Mutational analysis of a nanobody designed against aspartate carbamoyltransferase

The target was aspartate carbamoyltransferase from Burkholderiales: MRFTLTALTLFAAANVWAGQPHGALERRQETVAQRGAEVMPFELAATVHMFKKTADGGIQQVVARDRSDATQIRLIRRHLREIQQEFMRRDFSSPATIHGNDMPGLATLRNAKPDELLVYYRNVAAGAELVYHGSDAETIKAVHQWFDAQVSDHGADAIEMHHHHSK

The starting nanobody, numbered sequentially along its chain, was: QVQLQESGGGLVQAGGSLRLSCAVSGIIFSTYSMYWYRQAPGKQRELVAIILPDDYTFYADSAKGRFTISRDNTKNTVYLQMDNLKPEDTAVYYCNARLIDRKYWGQGTQVTVSS

This is the structural model for those sequences.
Amino acid sequence: MRFTLTALTLFAAANVWAGQPHGALERRQETVAQRGAEVMPFELAATVHMFKKTADGGIQQVVARDRSDATQIRLIRRHLREIQQEFMRRDFSSPATIHGNDMPGLATLRNAKPDELLVYYRNVAAGAELVYHGSDAETIKAVHQWFDAQVSDHGADAIEMHHHHSK
Amino acid sequence: QVQLQESGGGLVQAGGSLRLSCAVSGIIFSTYSMYWYRQAPGKQRELVAIILPDDYTFYADSAKGRFTISRDNTKNTVYLQMDNLKPEDTAVYYCNARLIDRKYWGQGTQVTVSS
């Protein structure tokens, strides 16, 4: 149980070691975790969700913690292919079910014309990723805002992908 | 100054092919996303195809299966190969280069498809 969270969940929960009382952020993160478990076909504890903002949009990556877990890998890839197609037709109902309809940036993404936002799928080792490409500053900012809100909502279940520190 | 120059348009019979080119100067071409649009008489301008710096491509439904966008970063040029042309493809075709807030348009090239 605790070892399934050791690598990344500990970093995402920088304040968790203090045993905080219930707050608005903690209640929201618990609600998001419950709804995520109901919406996503893979086991959240068996996966790592990473968000990386880029100059022209962002990358959302999901990988299985156990690289040999073919079942989780297949479920991740199937889900990400499905939401890629949904997002290209501006159907964000899956994340809205998890996070609510009022996430920062989401209204802009929902209203993006075909040439303003592209979302495309790539396989990665042990999982898959979605690449978000915005054609203008407004759309790029919306992707960044939406990524930040997702990282905040998921807390220990999500993390921005670490970059190398220097050379 | 940034310049986008389309070429390769003209008159072609239905079922024929054309290859459009757009030569670009005044930018670091490899960092820009490149777009083709078209505008037929009496219609609004519409997207045809997109190619991103990492070579990911996207096609409007009207272009899928018949048109191919490509780029050559050594020549600072984007291409649109148009096969199995139909009279409905008659339009002025425009290239467009985008990076964040920067957008540049070409002057357009006429494509006319006769039956």

All structures and binding outcomes described here were computed, and none was measured.

1. The first candidate carried Thr31Glu in CDR1, where the threonine had made no persistent contact with the target. With the parent sequence as the baseline, the mutation left predicted affinity about unchanged. Glutamate found no lasting partner either, which probably explains why its charge mattered little. It was not retained.

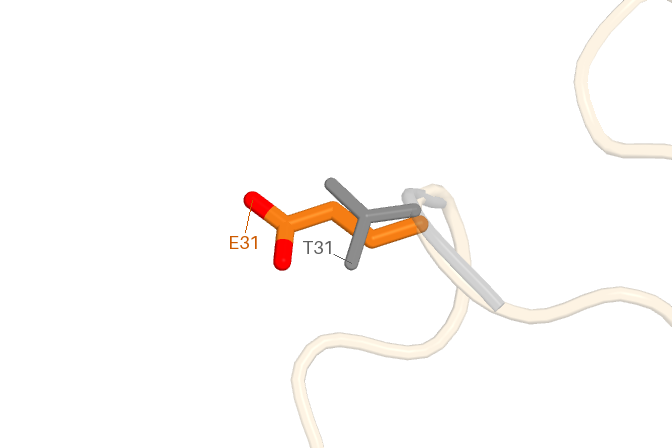
Thr31Glu, with the old side chain in gray and the new in orange; target residues, blue in other close-ups, are too distant to be drawn. Throughout, dashed lines are the polar contacts of just the one model drawn; only those that persist from model to model count as bonds in the text.

2. Ser33Ala/Phe58Tyr replaced a CDR1 serine hydrogen-bonded to target His133 and a CDR2 phenylalanine resting against target Met88 and Leu118. As a result, predicted affinity increased greatly, and this candidate became the parent sequence. Ala33 only grazed His133, while Tyr58 kept both ring contacts and added target Pro114. Binder Arg98 lost its salt bridge to target Asp115. Broader packing by tyrosine may have helped, but neither mutation was tested alone.

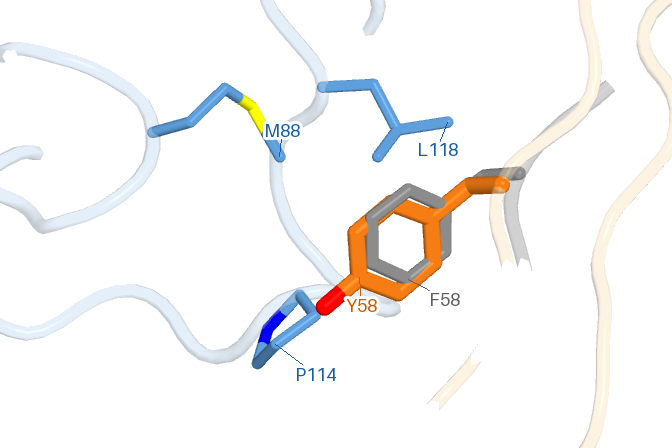
Phe58Tyr beside target Met88, Pro114 and Leu118.

3. Tyr58His/Ile100Ser changed the ring covering target Met88, Pro114 and Leu118, and a CDR3 isoleucine lying against target Ile140. Carrying both, the modelled complex appeared less stable than that of the parent sequence, which was kept. His58 retained only Leu118, and Ser100 exchanged its packing for a backbone hydrogen bond to target Asp56. Binder Tyr35 left target Asp115, hydrogen-bonded to His133 and, like binder Arg98, packed against target Ser135. These gains apparently did not repay the lost hydrophobic contact.

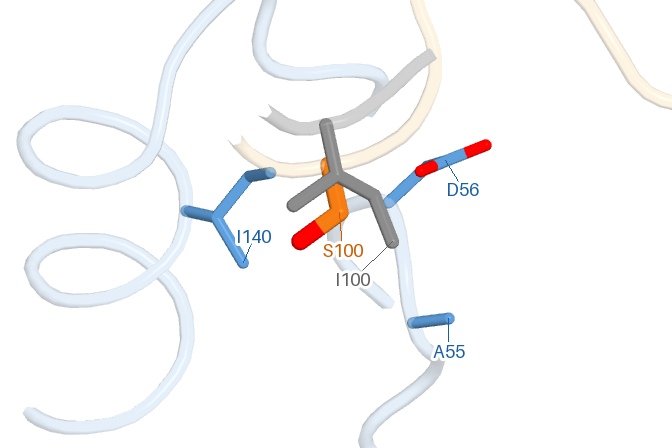
Ile100Ser with target Ala55, Asp56 and Ile140.

4. Asp54Val/Tyr58Leu altered the same ring and a CDR2 aspartate that formed a hydrogen bond with target Tyr120 and a salt bridge with Arg122. With this pair, the nanobody was predicted to bind far worse, and the candidate was discarded. No reliable binding mode emerged. Valine can make neither polar interaction, and leucine offers less surface than tyrosine, so either could have been responsible.

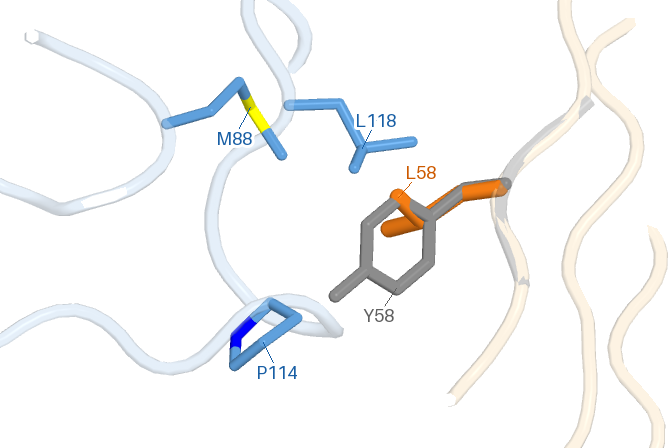
Tyr58Leu superimposed on the parent pose, with target Met88, Pro114 and Leu118.

5. Leu52Val/Tyr56Met changed two CDR2 residues that lay against target Leu118 and Tyr120, with Leu52 also reaching His133. Had the pair been adopted, the target would have been held far more weakly, according to the prediction. The nanobody could not be placed with confidence. The shorter valine may have left a gap, while flexible methionine may have substituted poorly for a flat ring.

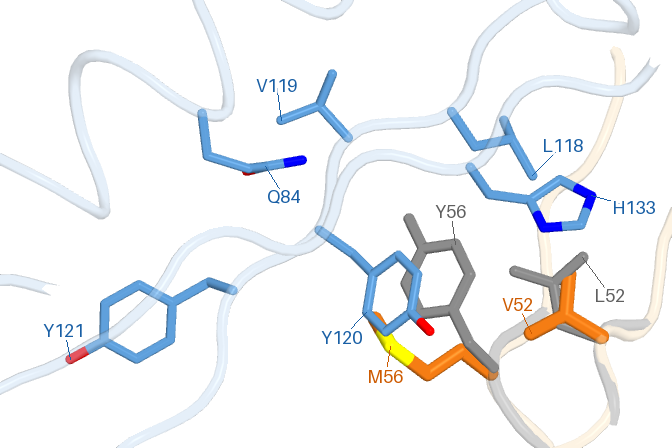
Leu52Val/Tyr56Met overlaid on the parent pose, near target residues including Leu118, Tyr120 and His133.

6. Leu52Lys/Asp101Asn replaced the leucine seated on target Leu118, Tyr120 and His133, and a CDR3 aspartate that only brushed target Ala137. The predicted grip of this variant loosened sharply, and it was set aside. Its contacts could not be assigned, but the cost of burying a lysine charge on a largely nonpolar patch seemed a likelier cause than the peripheral change.

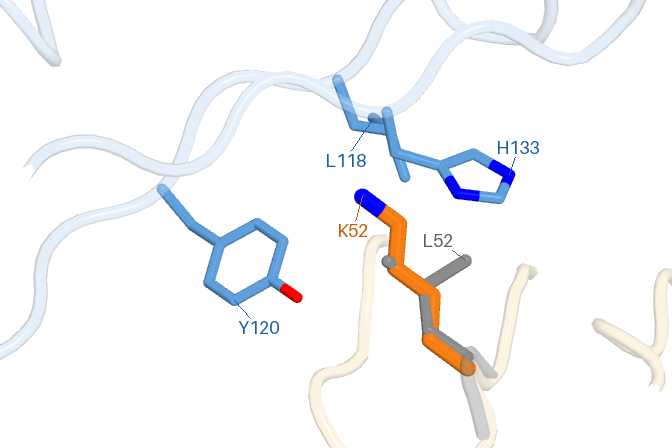
Leu52Lys placed on the parent pose, with target Leu118, Tyr120 and His133.

7. Tyr35Leu/Leu52Ala changed that leucine again, together with a CDR1 tyrosine packed against target Asp115. Relative to the parent sequence, the pair greatly lowered computed affinity and was not kept. No dependable complex was obtained. Both replacements were smaller, which suggested a loss of packing at one site or both.

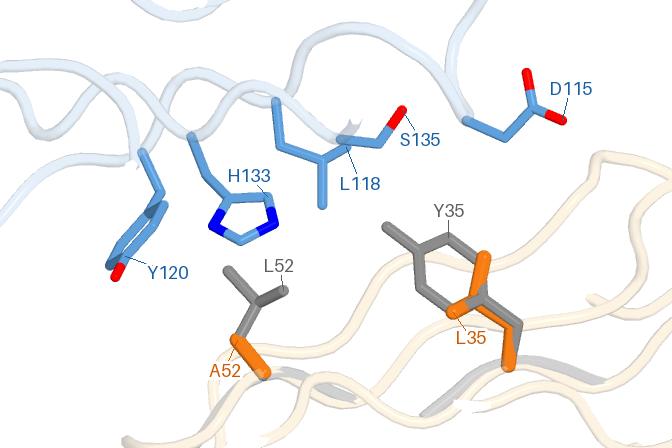
Tyr35Leu/Leu52Ala on the parent pose, with target Asp115, Leu118, Tyr120, His133 and Ser135.

8. Leu52Ile/Arg98Glu exchanged the leucine on target Leu118, Tyr120 and His133 for its isomer, and reversed the charge of a CDR3 arginine hydrogen-bonded to target Ser135. As a result, expected affinity decreased steeply, and the parent sequence stood. The binding geometry was unresolved. Glutamate may have been repelled by target Asp115, or the β-branched isoleucine may have fitted poorly; the two effects could not be separated.

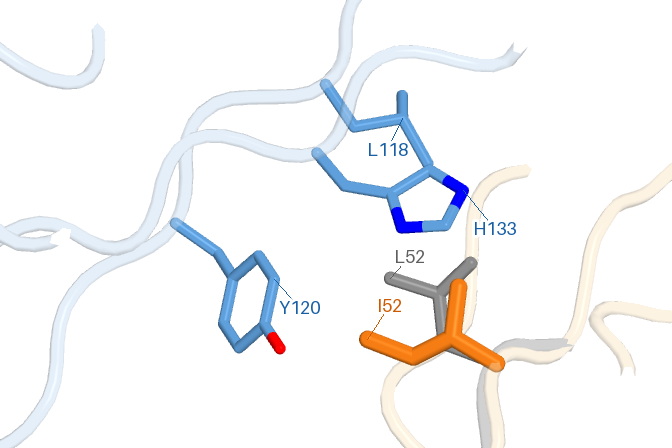
Leu52Ile superimposed on the parent pose, with target Leu118, Tyr120 and His133.

9. Tyr58Trp/Asp101Ile enlarged the ring contacting target Met88, Pro114 and Leu118, and replaced the aspartate bordering target Ala137. Carrying these mutations, the predicted complex appeared far less stable than that of the parent sequence, and neither was retained. The new contacts were uncertain. The indole may have been too bulky for a site that accepted phenylalanine and tyrosine, although Ile101 could also have contributed.

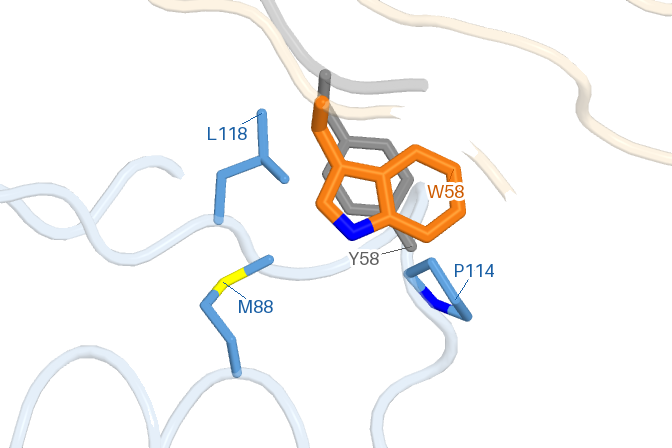
Tyr58Trp with target Met88, Pro114 and Leu118.

10. Leu52Trp alone altered the side chain that met target Leu118, Tyr120 and His133. With this mutation, the nanobody ended up binding far worse in the prediction, and the leucine was kept. No convincing pose was found. Here the loss could be assigned to position 52, where the target probably left too little room for tryptophan.

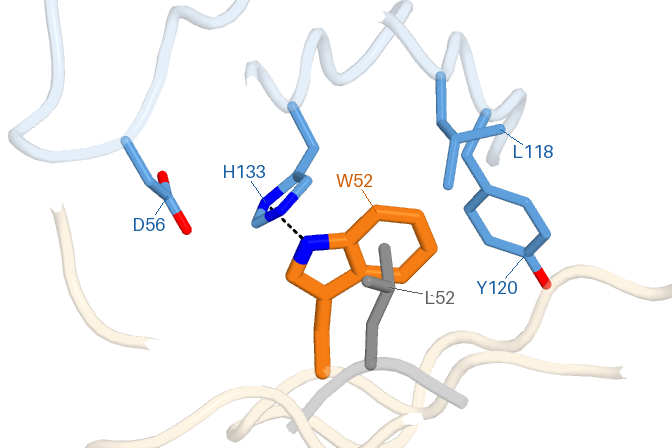
Leu52Trp with target Asp56, Leu118, Tyr120 and His133.

11. Ile50Phe/Lys103Asn replaced a CDR2 isoleucine packed against target Asp115 and Leu118, and a CDR3 lysine in marginal contact with target Ser135 and Asp136. Had these mutations been adopted, the expected hold on the target would have been much weaker. The model gave no trustworthy arrangement of the chains. Crowding by the rigid phenyl ring was a plausible cause, though an effect of losing the lysine was not excluded.

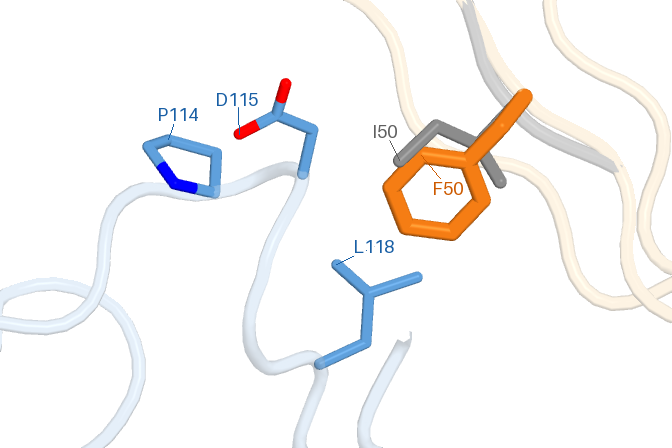
Ile50Phe overlaid on the parent pose, with target Pro114, Asp115 and Leu118.

12. Tyr56Asp/Arg98Tyr changed the ring lying on target Leu118 and Tyr120 and the arginine bonded to target Ser135. The computed grip of this variant loosened greatly, and it was dropped. Its orientation on the target remained uncertain. Aspartate presumably put a charge where nonpolar packing had been, and tyrosine removed a positive charge near target Asp115.

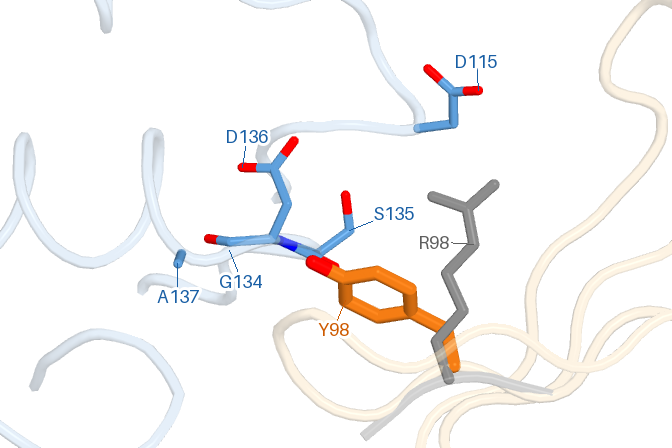
Arg98Tyr on the parent pose, with target Asp115, Gly134, Ser135, Asp136 and Ala137.

13. Tyr35Arg/Leu52Arg substituted arginine for both the tyrosine against target Asp115 and the leucine against target Leu118, Tyr120 and His133. With the parent sequence as the baseline, the pair sharply lowered predicted affinity and was rejected. No interface could be confidently described. Arg35 might in principle have paired with Asp115, but any such benefit was probably outweighed by lost packing or by the bulk and charge of Arg52.

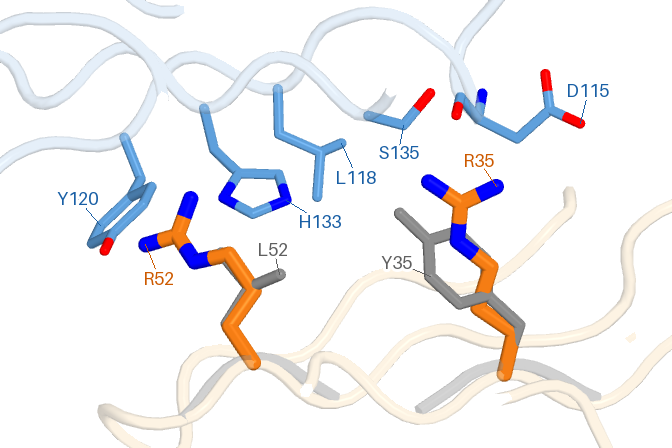
Tyr35Arg/Leu52Arg on the parent pose, with target Asp115, Leu118, Tyr120, His133 and Ser135.

14. Arg98Lys replaced the arginine hydrogen-bonded to target Ser135 with another basic residue. As a result, predicted affinity increased, and this candidate became the parent sequence. Lys98 made only light contact with target Asp115 and Ser135, while binder Ile100 gained packing against target Ala137. The lysine's own contacts did not explain the improvement. Its slimmer side chain may have let CDR3 settle closer while preserving a positive charge near Asp115.

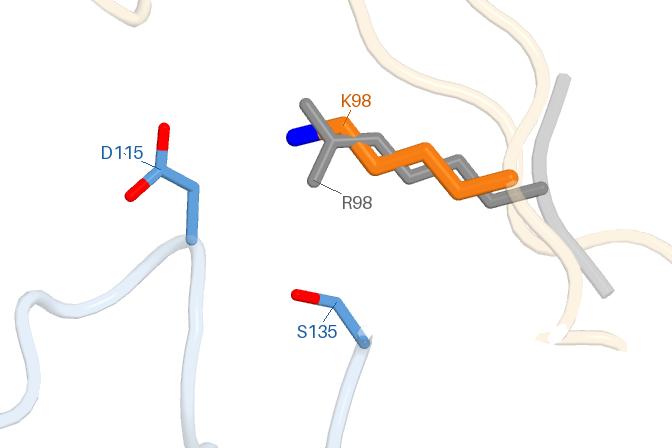
Arg98Lys with target Asp115 and Ser135.

15. Tyr56Phe/Asp101Gly removed the hydroxyl from the ring on target Leu118 and Tyr120, and the side chain that skimmed target Ala137. Carrying both, the modelled complex appeared less stable than that of the parent sequence, and the pair was not kept. Phe56 preserved the ring contacts, and Gly101 lightly touched target Ser135, Asp136 and Ala137. Binder Leu47 gained contact with target Pro114, but binder Ile100 lost its packing on Ala137. Glycine may have made CDR3 too flexible, although the missing hydroxyl could also have mattered.

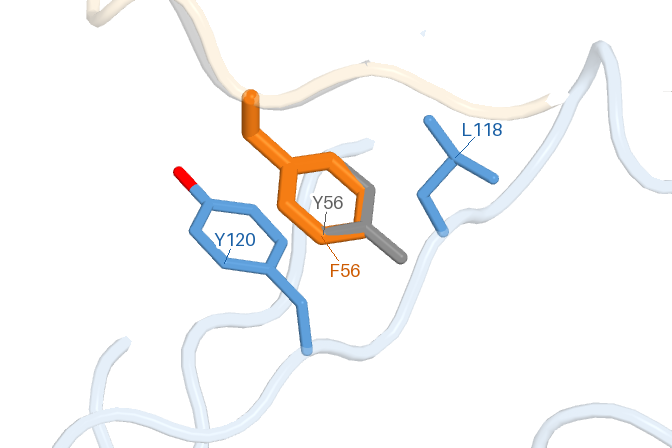
Tyr56Phe with target Leu118 and Tyr120.

The best design was candidate 14, which carried Ser33Ala/Phe58Tyr/Arg98Lys. It was predicted to bind far better than the starting nanobody, and its interface was modelled with moderate confidence. Its sequence was: QVQLQESGGGLVQAGGSLRLSCAVSGIIFSTYAMYWYRQAPGKQRELVAIILPDDYTYYADSAKGRFTISRDNTKNTVYLQMDNLKPEDTAVYYCNAKLIDRKYWGQGTQVTVSS

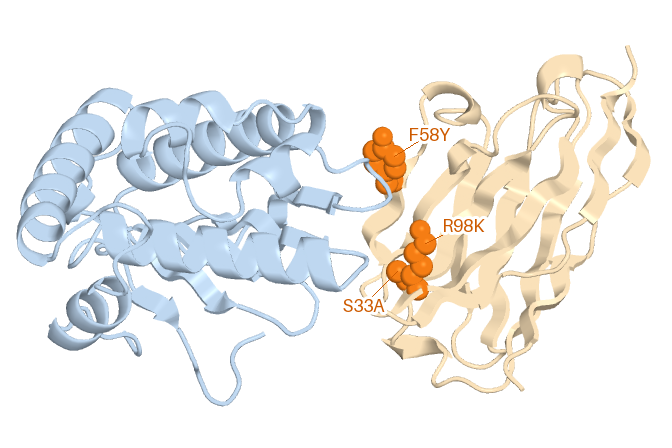
The final complex, with the target in pale blue, the nanobody in pale orange and side chains that differ from the start as orange spheres.

Overall, the predictions favored a binder whose CDR2 fitted closely over the nonpolar surface around target Leu118 and Tyr120. This was achieved with medium-sized aliphatic side chains at binder Ile50 and Leu52 and aromatic rings at Tyr56 and Tyr58, the last extending to target Met88 and Pro114. Binder Asp54 supplied an acidic partner for target Tyr120 and Arg122. Target Asp115 was met by binder Tyr35 and by framework Tyr37 and Leu47, with Tyr37 providing a hydrogen bond; these two framework positions were never varied. In CDR3, lysine was preferred to arginine at position 98, and hydrophobic Ile100 covered target Ala137 and Ile140. A small alanine at binder position 33 was compatible with the best predicted binding.

The predictions argued most consistently against changing the size, shape or charge of binder Leu52, although only tryptophan was tested there alone. They also disfavored candidates with histidine, leucine or tryptophan at 58, phenylalanine at 50, a non-basic residue at 98, or replacements of Tyr35, Asp54, Tyr56, Ile100 or Asp101. Because those mutations came in pairs, each is a provisional warning. The favored course was to preserve the hydrophobic center and its polar anchors, and to make conservative changes around them.